Designing a helical minibinder against a Bacillaceae Rieske domain-containing protein

This site on the Rieske domain-containing protein from Bacillaceae poses a problem of mixed chemistry. Aromatic and aliphatic side chains on its strands and loops lie among histidines, charged residues and backbone groups. A binder has to cover the nonpolar surface without stranding polar groups that would otherwise face water.

Target sequence: MGLDIKVCNFDELIEKEPYTVALEGIEVGIIKWQGELFAYENNCAHIGGPVCLGGVFNKVSLVLNEDKTVEKECVSEDELRLVCPWHGFEYDLKTGESVFSKRFKLRKFNSFTKCNEVFIEM

Starting binder, 68 residues: QLSIETKRKLPRQFRVFASMVLGDNEDNEDEFMKLFNKYVEFVDIMDEEGPGLSDEELIKKMKEYLAQ

Modelled complex:
Amino acid sequence: MGLDIKVCNFDELIEKEPYTVALEGIEVGIIKWQGELFAYENNCAHIGGPVCLGGVFNKVSLVLNEDKTVEKECVSEDELRLVCPWHGFEYDLKTGESVFSKRFKLRKFNSFTKCNEVFIEM
Amino acid sequence: QLSIETKRKLPRQFRVFASMVLGDNEDNEDEFMKLFNKYVEFVDIMDEEGPGLSDEELIKKMKEYLAQ
Repeated sequence: MGLDIKVCNFDELIEKEPYTVALEGIEVGIIKWQGELFAYENNCAHIGGPVCLGGVFNKVSLVLNEDKTVEKECVSEDELRLVCPWHGFEYDLKTGESVFSKRFKLRKFNSFTKCNEVFIEM
Repeated sequence: QLSIETKRKLPRQFRVFASMVLGDNEDNEDEFMKLFNKYVEFVDIMDEEGPGLSDEELIKKMKEYLAQ
């Protein structure tokens, strides 16, 4: 069994804005979105960039014409991506799995809120 | 070194280019990663050579690099 470590208050988290904290020799980023928490090691599985410093963005899908030009962009309100600032390697926010290649996955931590306090299970 | 703002914009343009070039193969991880690896090389080169270029110039150079 791991230990539950308090890292911040829930009200201090800003939607889609990663909060980083040093825990037991590693840096962990915590993201709040629609009241849910997602916690990942700040270490991109691609080549080690600080993935949690890049940003959280809604998924954008392209609708192409028959001639392969872009007709329009569709922005998903329910799918978010964590994007590494080095080369833009992308991860699904909910799972930490890369959307580019399934062999790349972020180290995910369980997190939860209890009485307005945010905890990470180590 | 390219700015943080520029590095946030380029991945989007890469994805547009990748969709156009790969078509149905965009879902093939190996094919996508081959193209993405060339993009990584391009970004590393532009961190050294690219400061001072406009976004439009960088996107044009990216497309040229990826097409070779």

All structures here were modelled, and every stated effect on binding came from computation rather than experiment. At the start, the binder's first helix lay against the target's L62, E73, G88, E90 and F100, and its second against the target's H46, H87, F89, F100 and S101. Each variant was made from the best design so far and compared with it.

Variant 1. M33Q, in the second helix, was predicted to be harmful. Methionine had packed against the target's F89 and S101, whereas glutamine only grazed F104. The binder shifted, losing its R12 salt bridge and V16 packing. A polar amide was probably a poor substitute beside an aromatic ring.

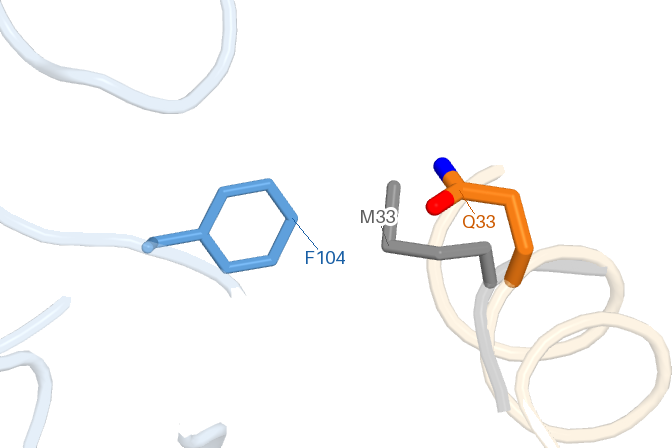
M33Q near target F104, with the old binder laid onto the new pose (old side chain gray, new one orange, target residues blue). These views use one predicted model apiece and draw its polar contacts as dashes; the text goes by what most predictions agree on, which may be fewer bonds.

Variant 2. R12Q, in the first helix, also came out as harmful in the prediction. Arginine had formed a salt bridge with the target's E73. Glutamine instead hydrogen-bonded to the backbone of V60 and packed on L62, and the binder moved. These neutral contacts apparently did not make up for the charge pair.

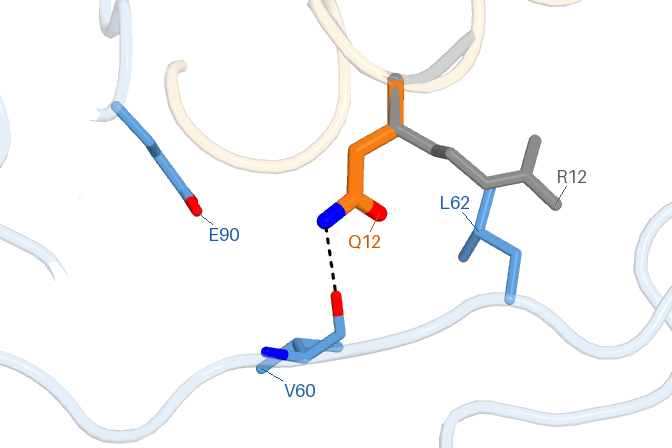
R12Q with target V60, L62 and E90, the old binder laid onto the new pose.

Variant 3. The prediction for D44K, in the second helix, was harmful. Aspartate had hydrogen-bonded to the target's H87, while lysine found no stable partner. A carboxylate can accept a hydrogen bond from histidine and lysine cannot, which may explain the loss.

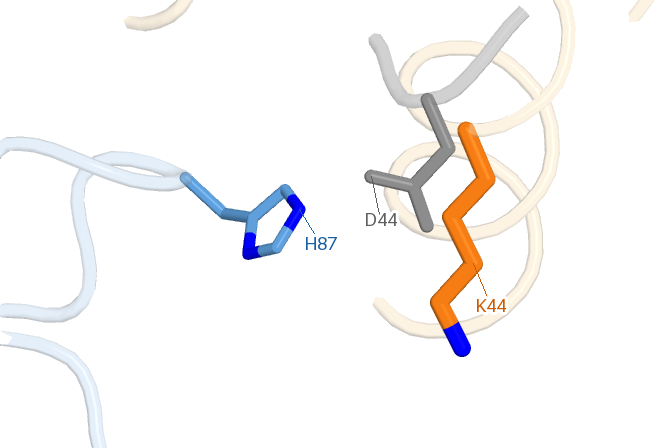
D44K beside target H87.

Variant 4. S19W, in the first helix, was predicted to be harmful. Serine had hardly reached the target's L62 and L64. Tryptophan packed on both, and binder D30 gained a salt bridge with target R103. The contacts did not explain this outcome.

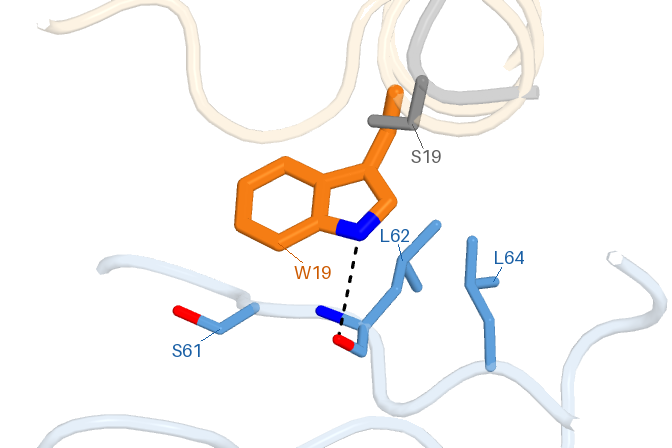
S19W with target S61, L62 and L64.

Variant 5. M33W was predicted to be very harmful. Methionine's packing on the target's F89 and S101 gave way to a model with no reliable placement of the binder, so new contacts could not be assigned. The rigid indole may have been too large for the space.

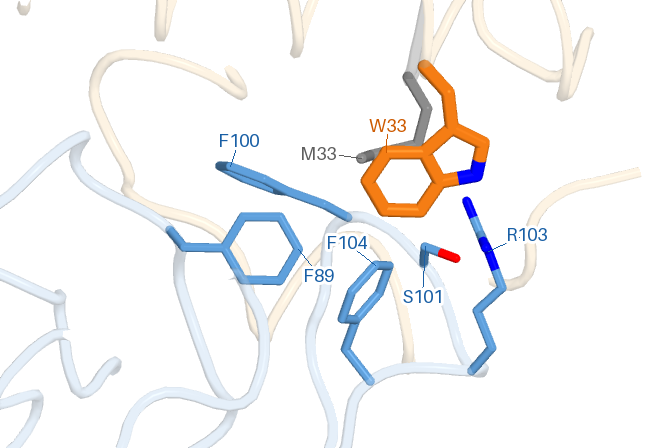
M33W laid onto the earlier design's pose, with target F89, F100, S101, R103 and F104.

Variant 6. M33I was computed to be harmful. Isoleucine kept no steady hold on the target, where methionine had reached F89 and S101. The binder shifted, gaining contacts around target P85 and W86 but losing those of its E29 with S101 and its F36 with H87. Together, the three replacements suggested that this position needed a nonpolar side chain that was also slender and flexible.

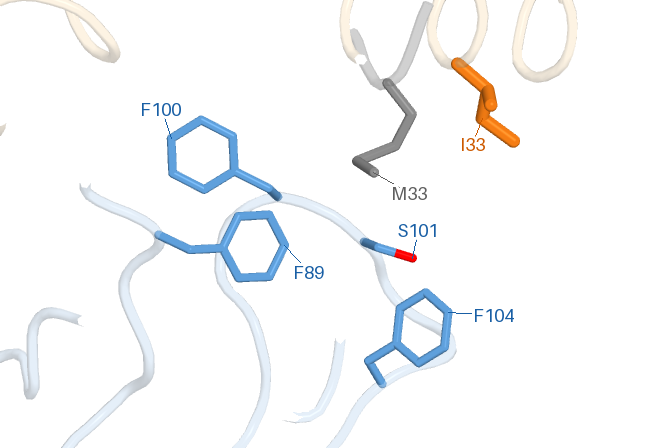
M33I with target F89, F100, S101 and F104.

Variant 7. P11F and F36M, one in each helix, were together predicted to be very helpful. Proline had touched only the target's G88, whereas phenylalanine packed on G88, F89 and F100. At position 36, methionine kept the contacts with F89 and F100 but gave up H46 and H87. The binder shifted, bringing its I4 onto target F57, V83 and P85, while its V16, E29 and M33 lost some packing. The new ring plausibly covered more aromatic surface, and removing proline may have steadied the helix, but neither change was tested alone. Both were carried forward in the new best design so far.

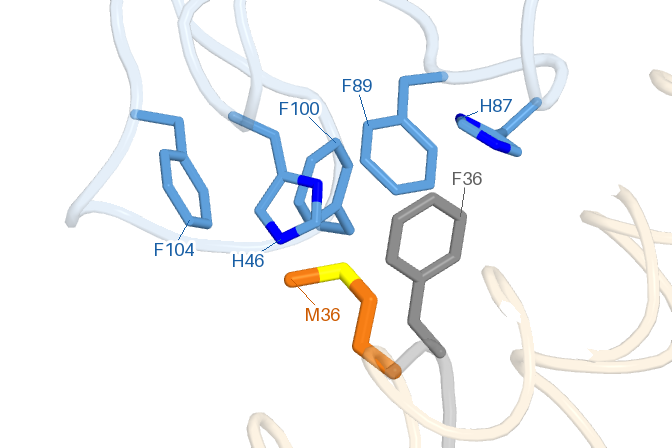
F36M with target H46, H87, F89, F100 and F104.

Variant 8. Combining E29N and Y39F in the second helix was predicted to be harmful. Asparagine still packed on the target's R103 but lacked glutamate's salt bridge to it. Phenylalanine still packed on H87 and F89 but lacked the hydroxyl with which tyrosine had bonded to the H87 backbone. Either missing polar link could have been responsible.

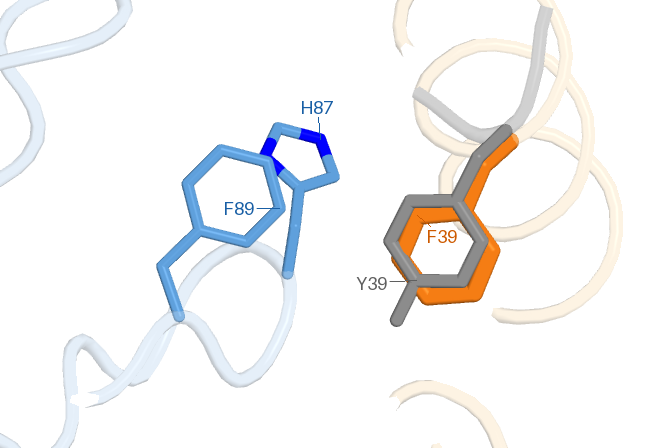
Y39F with target H87 and F89.

Variant 9. For R12Q with V40L, the predicted effect was very harmful. Glutamine again traded the salt bridge to target E73 for a hydrogen bond to the V60 backbone. In the second helix, leucine extended valine's packing on target H87 to H46 and F89. The lost charge pair echoed variant 2, and leucine's own share could not be separated.

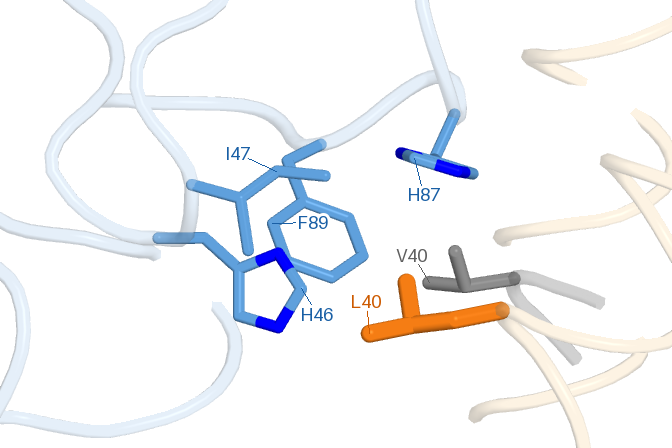
V40L with target H46, I47, H87 and F89.

Variant 10. E26S, in the loop between the helices, was predicted to be harmless, leaving binding about the same. Glutamate and serine both merely brushed the target's K102, so there was probably little to lose.

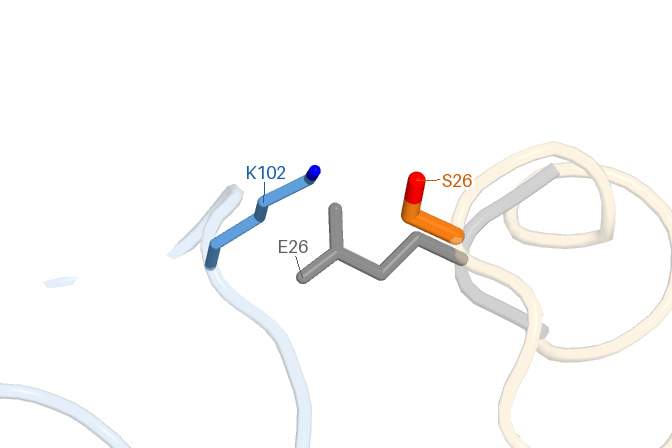
E26S near target K102.

Variant 11. E26D was likewise harmless in the prediction, with no clear gain. Aspartate turned the glancing contact with target K102 into a salt bridge. Such a pair may be worth little on a loop where water competes for both charges. Neither loop change was kept.

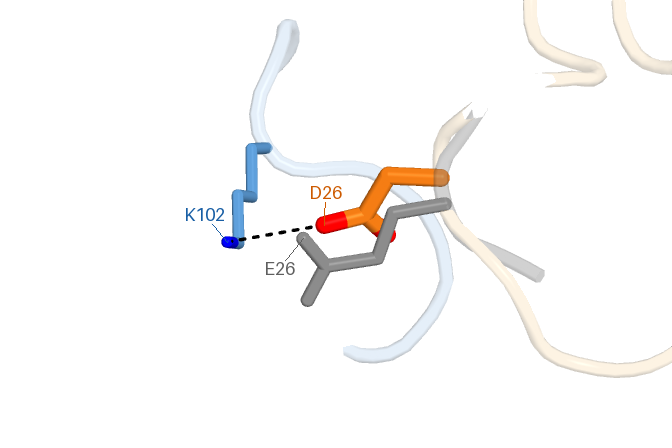
E26D near target K102.

Variant 12. K7M and R12E, both in the first helix, were predicted to be harmful as a pair. Methionine packed along the target's P85 to G88 but lost lysine's hydrogen bonds to the P85 and W86 backbone. Glutamate kept only the L62 contact, replacing the partner of target E73 with a like charge. That reversal was a plausible cause, although it was not isolated.

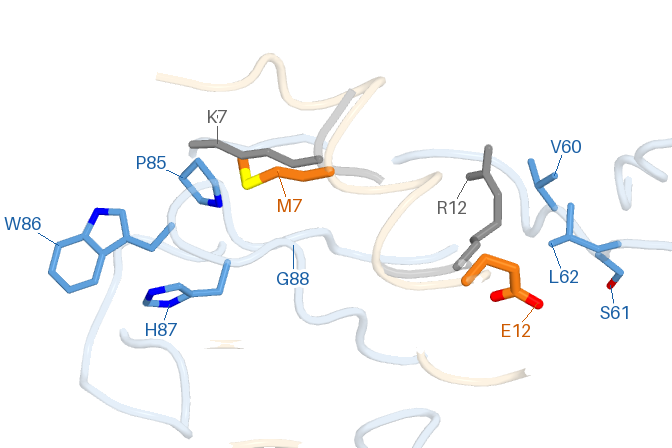
K7M and R12E with target V60, L62 and P85 to G88.

Variant 13. F32K, in the second helix, was predicted to be helpful. Phenylalanine had simply packed on the target's F100. Lysine kept that packing and added a hydrogen bond to the F100 backbone, probably because it combines a hydrocarbon stem with a donor at its tip. Binder F11 gained contacts with target E90 and V99, and binder F14 with F100, although binder E29 lost its salt bridge. This became the best design so far.

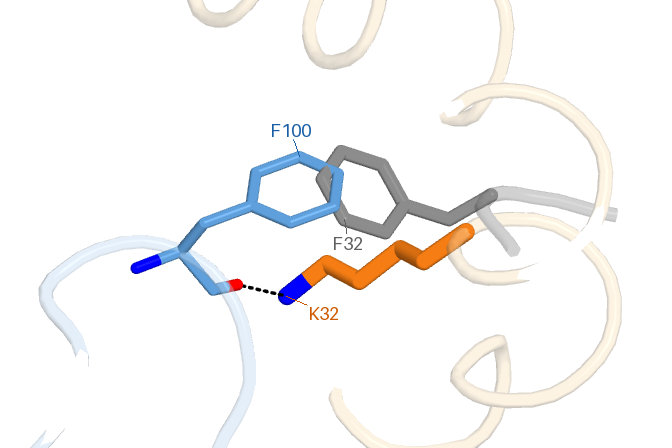
F32K against target F100.

Variant 14. Q13G, in the first helix, was computed to be harmless, with essentially no effect. Glutamine had only skimmed the target's L62 and V70, and glycine made no lasting contact. The side chain seemed dispensable, but the change was not adopted.

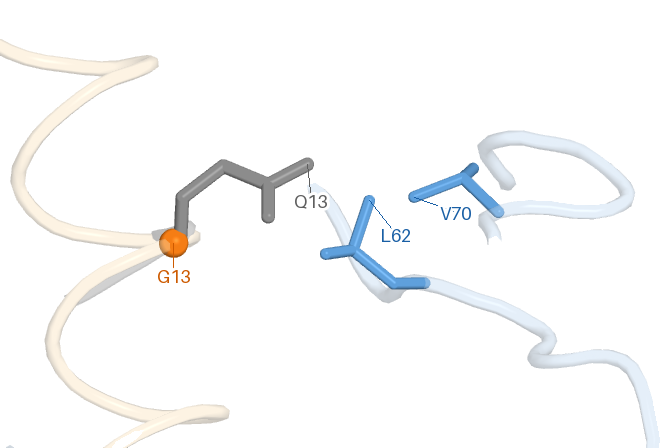
Q13G near target L62 and V70.

Variant 15. Pairing I4M with F14A in the first helix gave a harmful prediction. Methionine retained isoleucine's contacts with target F57, V83 and P85 and added G54. Alanine lost phenylalanine's packing on target F100, and binder K32 lost its hydrogen bond there. The weaker hold on F100 was the likelier cause, though the changes were only tested together.

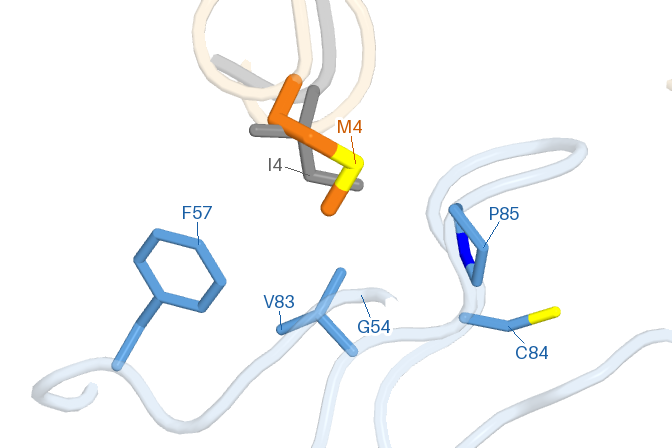
I4M with target G54, F57, V83, C84 and P85.

Variant 16. R8F, in the first helix, was predicted to be harmless but no better, and was not kept. Arginine had packed on the target's F57 and V83, hydrogen-bonded to the N58 backbone and paired with E90. Phenylalanine packed on F57, V60, V83 and E90, while binder R15 took over the salt bridge. Wider packing and the substitute charge pair may have offset the losses.

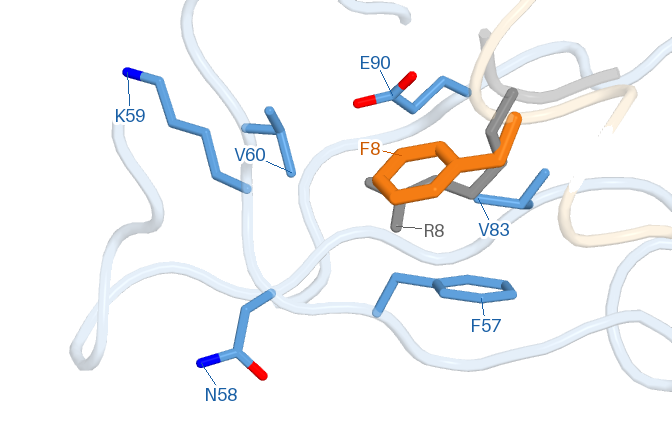
R8F with target F57, N58, V60, V83 and E90.

Variant 17. E5L with K7L, in the first helix, was predicted to be harmless, leaving the best design so far in place. Glutamate at position 5 had made no steady contact, and leucine just reached target F57. Leucine at position 7 packed on target P85 and H87 without lysine's backbone hydrogen bonds. Those bonds therefore seemed expendable, which cast further suspicion on R12E in variant 12.

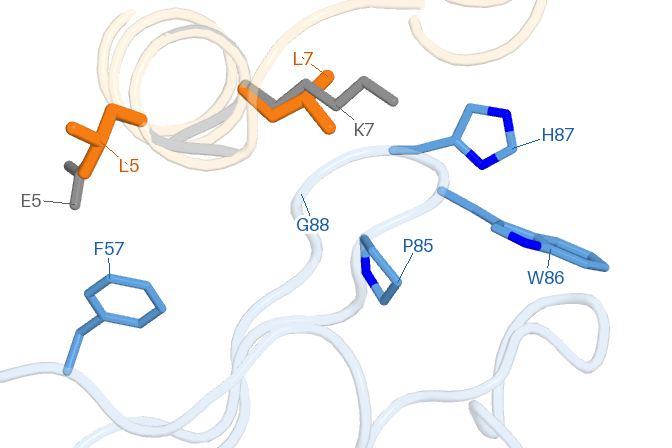
E5L and K7L with target F57 and P85 to G88.

Variant 18. R8G together with K32Q was predicted to be very harmful. Glycine lost all of arginine's contacts and only grazed the target's G88. Glutamine packed on target F100 without lysine's backbone hydrogen bond. Binder R12 switched from target E73 to E90, and binder R15 and A18 came off F100. Unlike phenylalanine, glycine offered no replacement packing and may have loosened the helix, but K32Q could also have contributed.

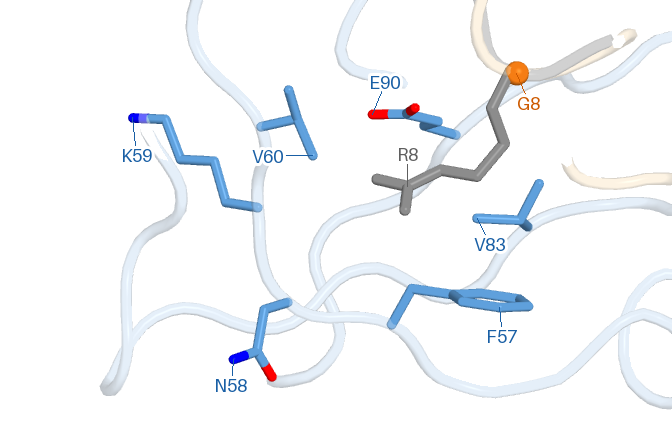
R8G with target F57, N58, V60, V83 and E90.

The best design overall was variant 13, carrying P11F, F32K and F36M. Its interface was modelled with confidence, and its predicted binding was far better than that of the starting binder.

Final sequence: QLSIETKRKLFRQFRVFASMVLGDNEDNEDEKMKLMNKYVEFVDIMDEEGPGLSDEELIKKMKEYLAQ

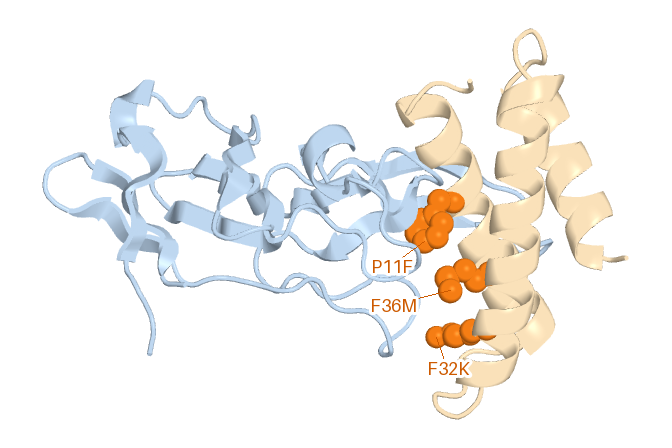
The final complex, with the target pale blue, the binder pale orange and side chains that differ from the start as orange spheres.

The predictions favored a binder that covered the target's F89 and F100 from both helices: an aromatic ring at position 11 paired with methionine at 36, lysine at 32 reaching the F100 backbone, and probably phenylalanine at 14. Methionine was preferred at 33, at least in the starting pose. Near target F57 and V83, the models placed an aliphatic residue at 4 and accepted either arginine or phenylalanine at 8.

Among polar contacts, the predictions favored arginine at 12 facing target E73 and aspartate at 44 facing H87, with less direct support for glutamate at 29 and tyrosine at 39. Binder positions 5, 7, 13 and 26 appeared tolerant. The predictions argued against removing the positive charge at 12, lysine at 44, tryptophan at 19, and polar, branched or bulky replacements at 33. Cutting position 8 or 14 down to a tiny residue was also suspect, although each was tried only alongside another change.